A nanobody against this DM2 domain-containing protein faced a mixed surface: exposed aromatic and aliphatic side chains to bury, among arginines and lysines that need water or polar partners. The structures and binding outcomes described here were all computed, and no affinity measurement backs them.

Target sequence: MAKTPAAPKKADAPKEAGAKPNGLQQPLKPSAELAAIVGDKPLPRGEVVSKVWEHIKKNNLQNPQNKREIVADEKLKKVFGVDKCSMFEMNKHLAKHLSA

Starting nanobody (VHH, 119 residues): QLQLVESGGGLVQPGGSLRLSCEASGFISGILYEGWYRQAPGKQRELVAFILPNGMENYADSVKGRFTISRDNAKNTVYLQMNSLRPEDTAIYYCAAEIVAGDTDRIYWGKGTPVTVSS

In silico complex, binder last:
Amino acid sequence: MAKTPAAPKKADAPKEAGAKPNGLQQPLKPSAELAAIVGDKPLPRGEVVSKVWEHIKKNNLQNPQNKREIVADEKLKKVFGVDKCSMFEMNKHLAKHLSA
Amino acid sequence: QLQLVESGGGLVQPGGSLRLSCEASGFISGILYEGWYRQAPGKQRELVAFILPNGMENYADSVKGRFTISRDNAKNTVYLQMNSLRPEDTAIYYCAAEIVAGDTDRIYWGKGTPVTVSS
Repeated sequence: MAKTPAAPKKADAPKEAGAKPNGLQQPLKPSAELAAIVGDKPLPRGEVVSKVWEHIKKNNLQNPQNKREIVADEKLKKVFGVDKCSMFEMNKHLAKHLSA
Repeated sequence: QLQLVESGGGLVQPGGSLRLSCEASGFISGILYEGWYRQAPGKQRELVAFILPNGMENYADSVKGRFTISRDNAKNTVYLQMNSLRPEDTAIYYCAAEIVAGDTDRIYWGKGTPVTVSS
């Protein structure tokens, strides 16, 4: 019957107004490599993801046979450290290039 | 915990339309993007469309021009308007969201809503 309502691992607590759940809105400083795509001003993580997708779309960097896959150009390769990755793996790479 | 609940699937004839809804409840902080994916029998789950926090949309080539994703932030709901449906659109449609959770991201999936396009 019920089989899946498993919560994500005790990640940060429930949604309440709170310091922890607002991490997405905290401005973060991009690395030099990421700044080549998103600019060097600190910005929230959601905005980073959006600006990287603007770059991806403008330069047609999605694999046409698998749109979940991003094929890095020279700028993105410096961020990913690999020639391609899934859109979900990309967000992990982006996080490593952001600092408080 | 975040829960995603899809609705709006069903049986429709070719050329018809359906509107899928994905309502999010529970923990809703840190969403990086929300989207729709589908899985036809015997195939891998594929991207249909997603929407970013700034409103930018991305579509699979096979649905571009026929499907439209949109978001109502007040209702925490993402919609997929599917027009000009074809038999090859038959699949289980899943809503998904990627959420920031501490040092790592997590991907949450709905249970899916079946869509059948058949004459």

Residues are numbered sequentially along each chain, not by an antibody scheme. Each mutant was built on and compared with the parent sequence, meaning the best design up to that point.

## Mutant 1: I107Y

I107Y left predicted binding about the same. The CDR3 isoleucine had rested against target F88, and tyrosine kept that contact while also reaching target P5 in a shifted pose. The larger ring brought no evident benefit, so the starting design remained the parent sequence.

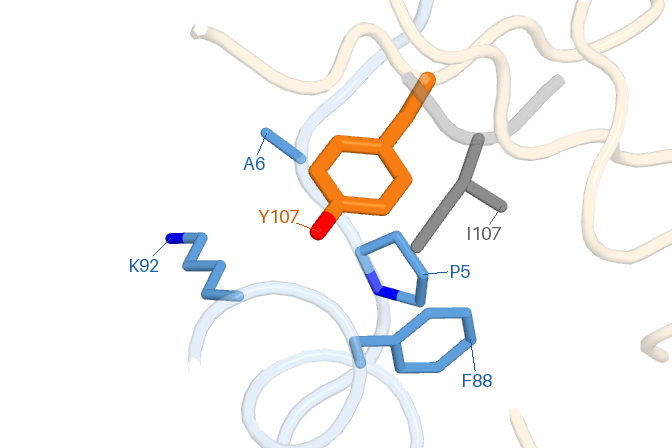
I107Y, with the old side chain in gray, the new one in orange, and target P5, A6, F88 and K92 in blue. Only one of the repeated predictions is pictured each time, with dashes for its possible hydrogen bonds; the text counts only contacts that most of the models share.

## Mutant 2: L52W

With L52W, predicted binding was far weaker. The CDR2 leucine had lain against target W53, whereas the mutant could not be placed reliably on the target. An indole may be too bulky here, though there was no dependable structure to confirm it. Leucine was retained.

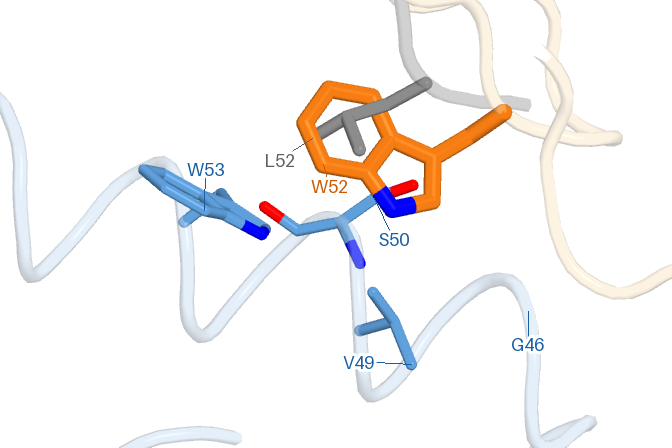
L52W beside target G46, V49, S50 and W53.

## Mutant 3: I28T+S29F+R106T

I28T+S29F+R106T strengthened predicted binding and became the parent sequence. Of the three original residues, only S29 in CDR1 had even grazed the target, at N22, and none of the replacements made a lasting contact in this model. The pose moved, but the contacts did not explain the gain or single out a substitution.

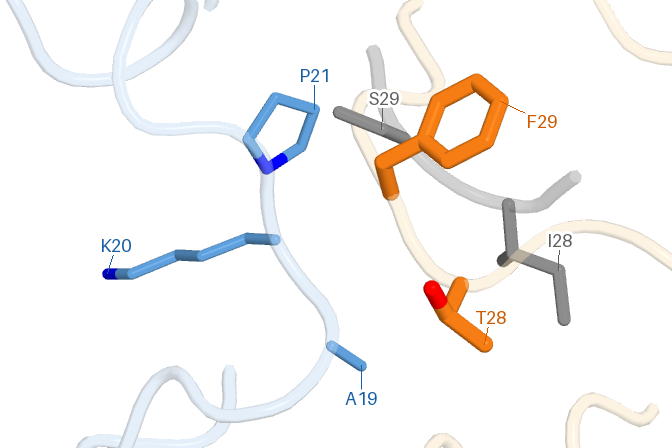
S29F and I28T near target A19, K20 and P21, with the old binder superposed on the new pose.

## Mutant 4: F27H+I107E

Predicted binding was stronger with F27H+I107E, and both substitutions were carried forward. Neither residue at position 27 engaged the target consistently. E107 kept the packing against target F88 and added a salt bridge to target R68. As the pose shifted, binder Y37 gained a hydrogen bond to that arginine, while binder Y33 lost its bonds to target W53 and the M87 backbone. Charge pairing was a plausible cause, although I107E was not tested alone.

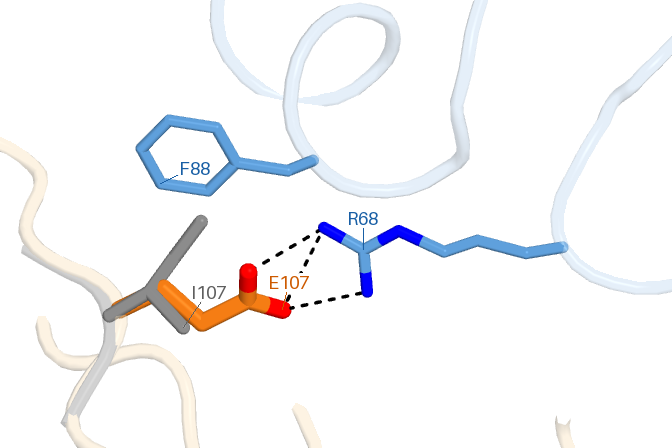
I107E with target R68 and F88, the old binder overlaid on the new pose.

## Mutant 5: Y33W+N54Y+E57H

Y33W+N54Y+E57H made predicted binding much weaker and was discarded. Binder N54 had hydrogen-bonded to target S50, whereas tyrosine lay against target G46 and E47. Tryptophan at 33 touched target F88 as well as M87, and histidine at 57 preserved a backbone bond to target K57. Losing the serine contact was the most visible cost, but any of the three could have contributed.

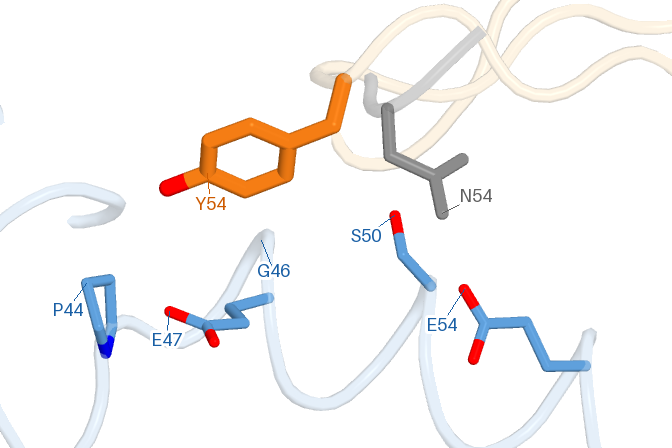
N54Y among target P44, G46, E47, S50 and E54.

## Mutant 6: D105N

D105N gave stronger predicted binding and joined the parent sequence. This CDR3 position exchanged a salt bridge with target R45 for packing against target K92. An exposed ion pair may barely repay the cost of shedding water, which could explain why a neutral amide of similar size did better.

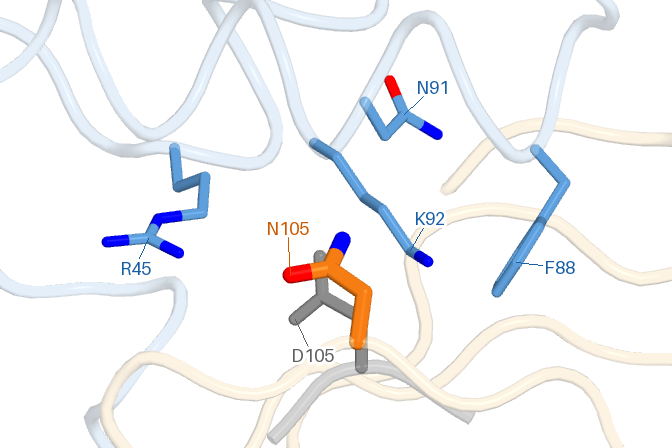
D105N alongside target R45, F88, N91 and K92.

## Mutant 7: F29M+E98W+E107I

Predicted binding became far weaker with F29M+E98W+E107I, so none was kept. W98 still touched target F88 but lacked glutamate's hydrogen bond to target N91. I107 lost both target R68 and F88. Binder F29, which by now lay against target K20 and P21, gave way to a methionine touching only the proline. Removing two polar anchors from CDR3 probably mattered, though their effects could not be separated.

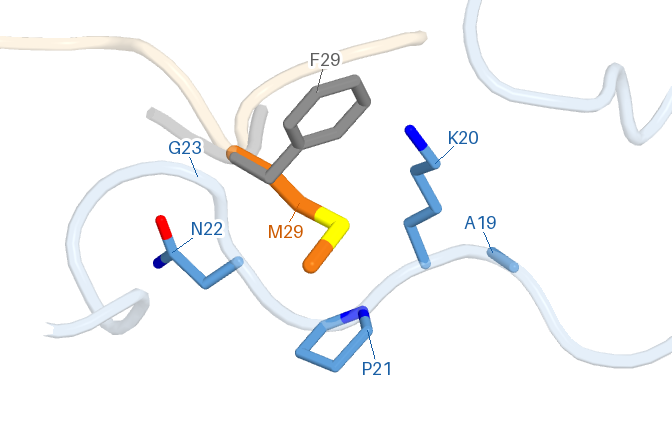
F29M beside target A19, K20, P21, N22 and G23.

## Mutant 8: E98I+V100W

E98I+V100W also weakened predicted binding greatly and was dropped. Binder V100 had touched only target R45, while tryptophan also reached target V49, N91, L94, A95 and L98. However, isoleucine could not hydrogen-bond to target N91, and the altered pose lacked the salt bridge from binder E107 to target R68. The wider packing apparently did not make up for these polar losses.

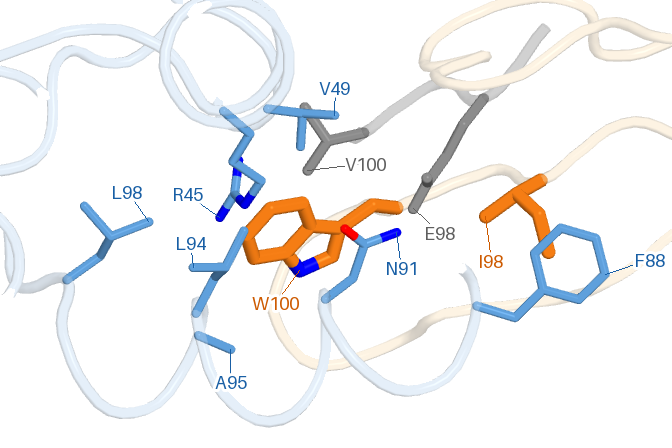
V100W and E98I with target R45, V49, F88, N91, L94, A95 and L98.

## Mutant 9: L52G+N105D

For L52G+N105D, predicted binding was much weaker, and the parent sequence stood. No trustworthy pose emerged to show what became of the contacts from binder L52 to target W53 and binder N105 to target K92. N105D undid a favorable substitution, but earlier designs had docked with aspartate there, suggesting that removing the leucine side chain added to the damage.

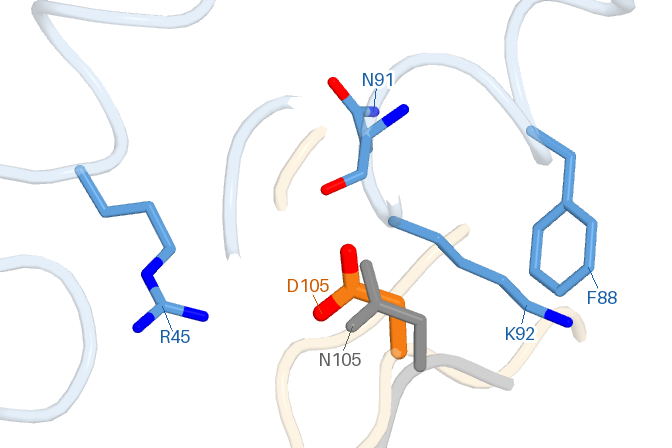
N105D near target R45, F88, N91 and K92, with the mutant placed on the earlier pose.

## Mutant 10: F29Y+M56R

F29Y+M56R made little difference to predicted binding and was not adopted. In CDR2, arginine replaced methionine's packing against target W53 and E54 with a salt bridge to that glutamate. Tyrosine at 29 lost touch with target K20 and P21. Elsewhere, binder P53 gained packing and binder N58 lost its bond to target Q62, so gains and losses may have cancelled.

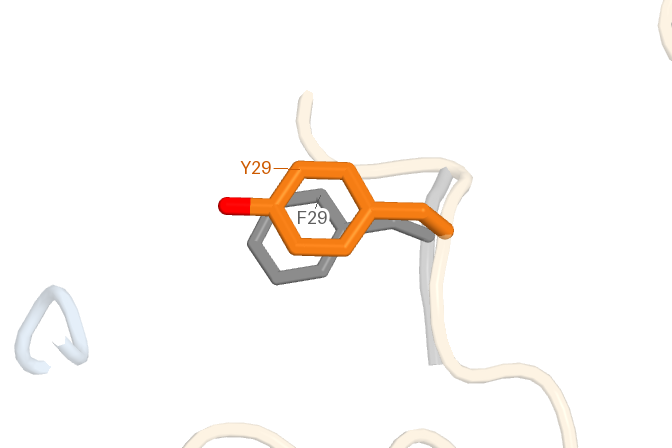
F29Y, with the old binder superposed on the new pose and no target residue near enough to draw.

## Mutant 11: F29M

F29M alone left predicted binding essentially unchanged, and phenylalanine stayed. Methionine only brushed target N22, where the ring had rested on target K20 and P21. This loop contact therefore seemed to count for little, pointing to the CDR3 substitutions as the trouble in mutant 7.

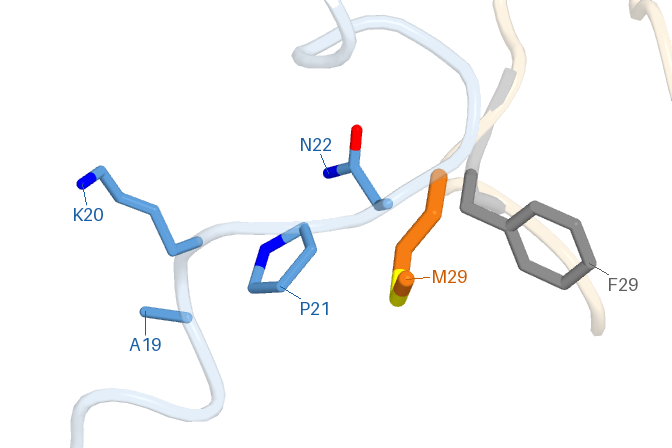
F29M next to target A19, K20, P21 and N22.

## Mutant 12: L32W

L32W led to far weaker predicted binding and was set aside. The CDR1 leucine had sat among target R45, V49 and N91. Tryptophan kept all three and added target L24, but the pose changed and binder Y37 lost its hydrogen bond to target R68. The larger ring may have pushed the nanobody into a poorer fit.

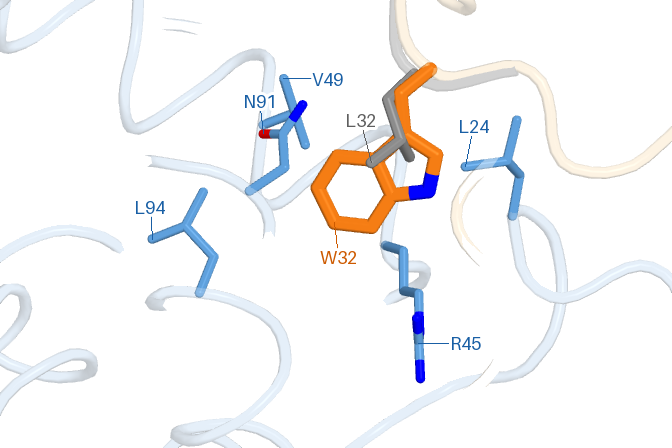
L32W among target L24, R45, V49, N91 and L94.

## Mutant 13: H27L+E107L

Predicted binding weakened sharply with H27L+E107L, and neither was retained. Position 27 again had no stable partner. L107 preserved contact with target F88 but could not pair with target R68, which also lost its hydrogen bond from binder Y37. This supported a role for the acid at 107, with the caveat that position 27 changed too, as in mutant 4.

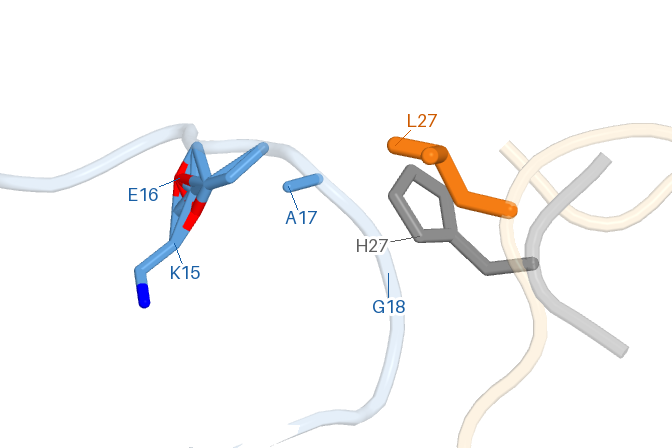
H27L near target K15, E16, A17 and G18, with the old binder overlaid on the new pose.

## Mutant 14: E98Y

On its own, E98Y produced much weaker predicted binding and was rejected. Tyrosine still lay against target F88 and N91, but its hydrogen bond went to the F88 backbone instead of N91, and the pose shifted. As with tryptophan and isoleucine here, both the negative charge and the bond to the asparagine were gone, suggesting that packing alone was insufficient.

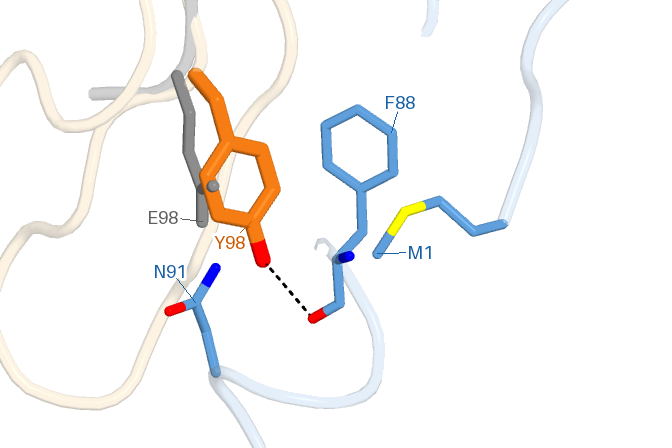
E98Y with target M1, F88 and N91, the old binder superposed on the new pose.

## Mutant 15: F50L

F50L left predicted binding far weaker, so phenylalanine was kept. Both side chains touched target W53 and M87 from CDR2, and the list of partners did not account for the loss. A broad aromatic face may fit against indole and sulfur more closely than a branched leucine can.

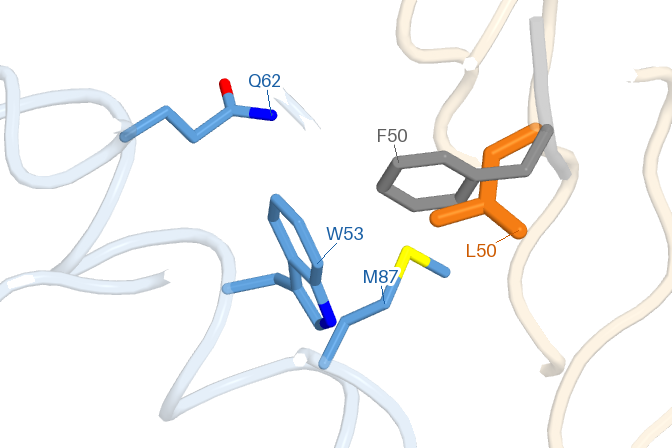
F50L beside target W53, Q62 and M87.

## Mutant 16: N58P

With N58P, predicted binding was again much weaker, and the parent sequence was unchanged. Proline touched target W53 but gave up asparagine's hydrogen bond to target Q62. The shifted pose also lacked the salt bridge between binder D61 and target K67. Proline restricts the backbone and has no amide hydrogen, so it may have distorted this end of CDR2.

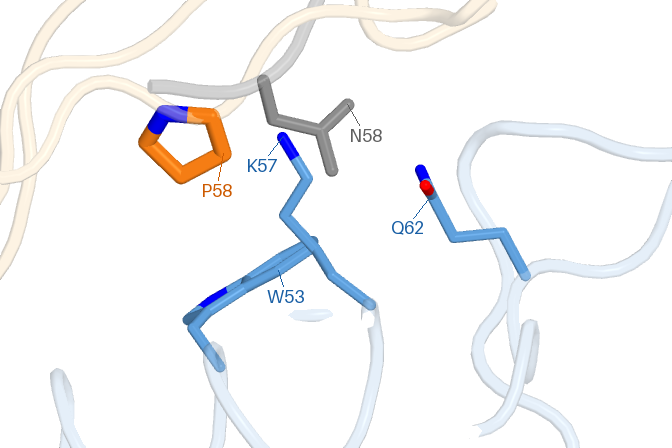
N58P near target W53, K57 and Q62.

## Mutant 17: E98D

E98D made predicted binding stronger and was kept. Aspartate, one methylene shorter, retained the charge, the contact with target F88 and the hydrogen bond to target N91. In the new pose, binder Y33 gained packing against target V49 and W53 and a hydrogen bond to the latter, while the bonds from binder Y37 and N58 to target R68 and Q62 disappeared. The shorter acid may have allowed a better fit. Similar Y33 contacts had appeared with E98Y, so they alone could not explain the gain.

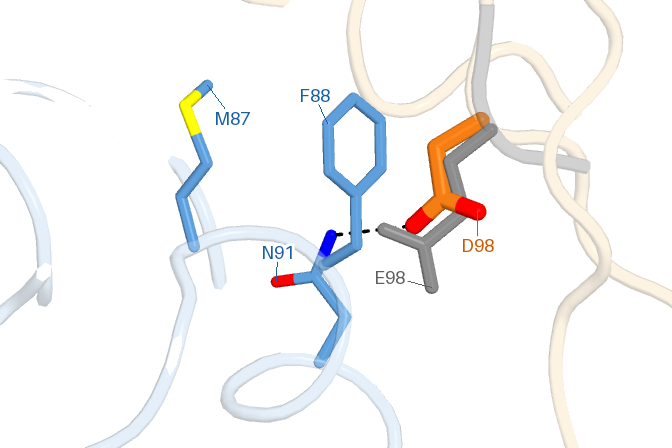
E98D with target M87, F88 and N91.

## The resulting design and what the target favored

Mutant 17 was the best overall, with a confidently modelled interface and far stronger predicted binding than the start. It carried F27H+I28T+S29F+E98D+D105N+R106T+I107E.

Final sequence: QLQLVESGGGLVQPGGSLRLSCEASGHTFGILYEGWYRQAPGKQRELVAFILPNGMENYADSVKGRFTISRDNAKNTVYLQMNSLRPEDTAIYYCAADIVAGDTNTEYWGKGTPVTVSS

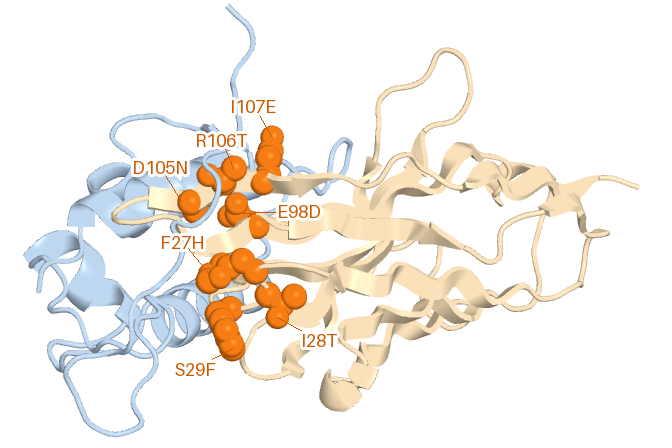
The final complex, with the target in pale blue, the binder in pale orange, and side chains that differ from the start as orange spheres.

The predictions favored a hydrophobic center with closely matched side chains: leucine at binder 32 against target V49, and phenylalanine at 50 and leucine at 52 against target W53. Binder Y33 spanned target W53, M87 and F88, though it was never varied alone.

Around that center, they favored a short acid at binder 98 bonding to target N91, and a neutral amide at 105 between target R45 and K92. Glutamate at 107 also appeared useful, although that evidence came from combined substitutions and its salt bridge to target R68 was absent from the final model. Asparagines at binder 54 and 58 seemed worth keeping, while position 29 was tolerant.

The changes to avoid, by these predictions, were tryptophan at binder 32 or 52, leucine at 50, proline at 58, bulky uncharged residues at 98, and probably glycine at 52.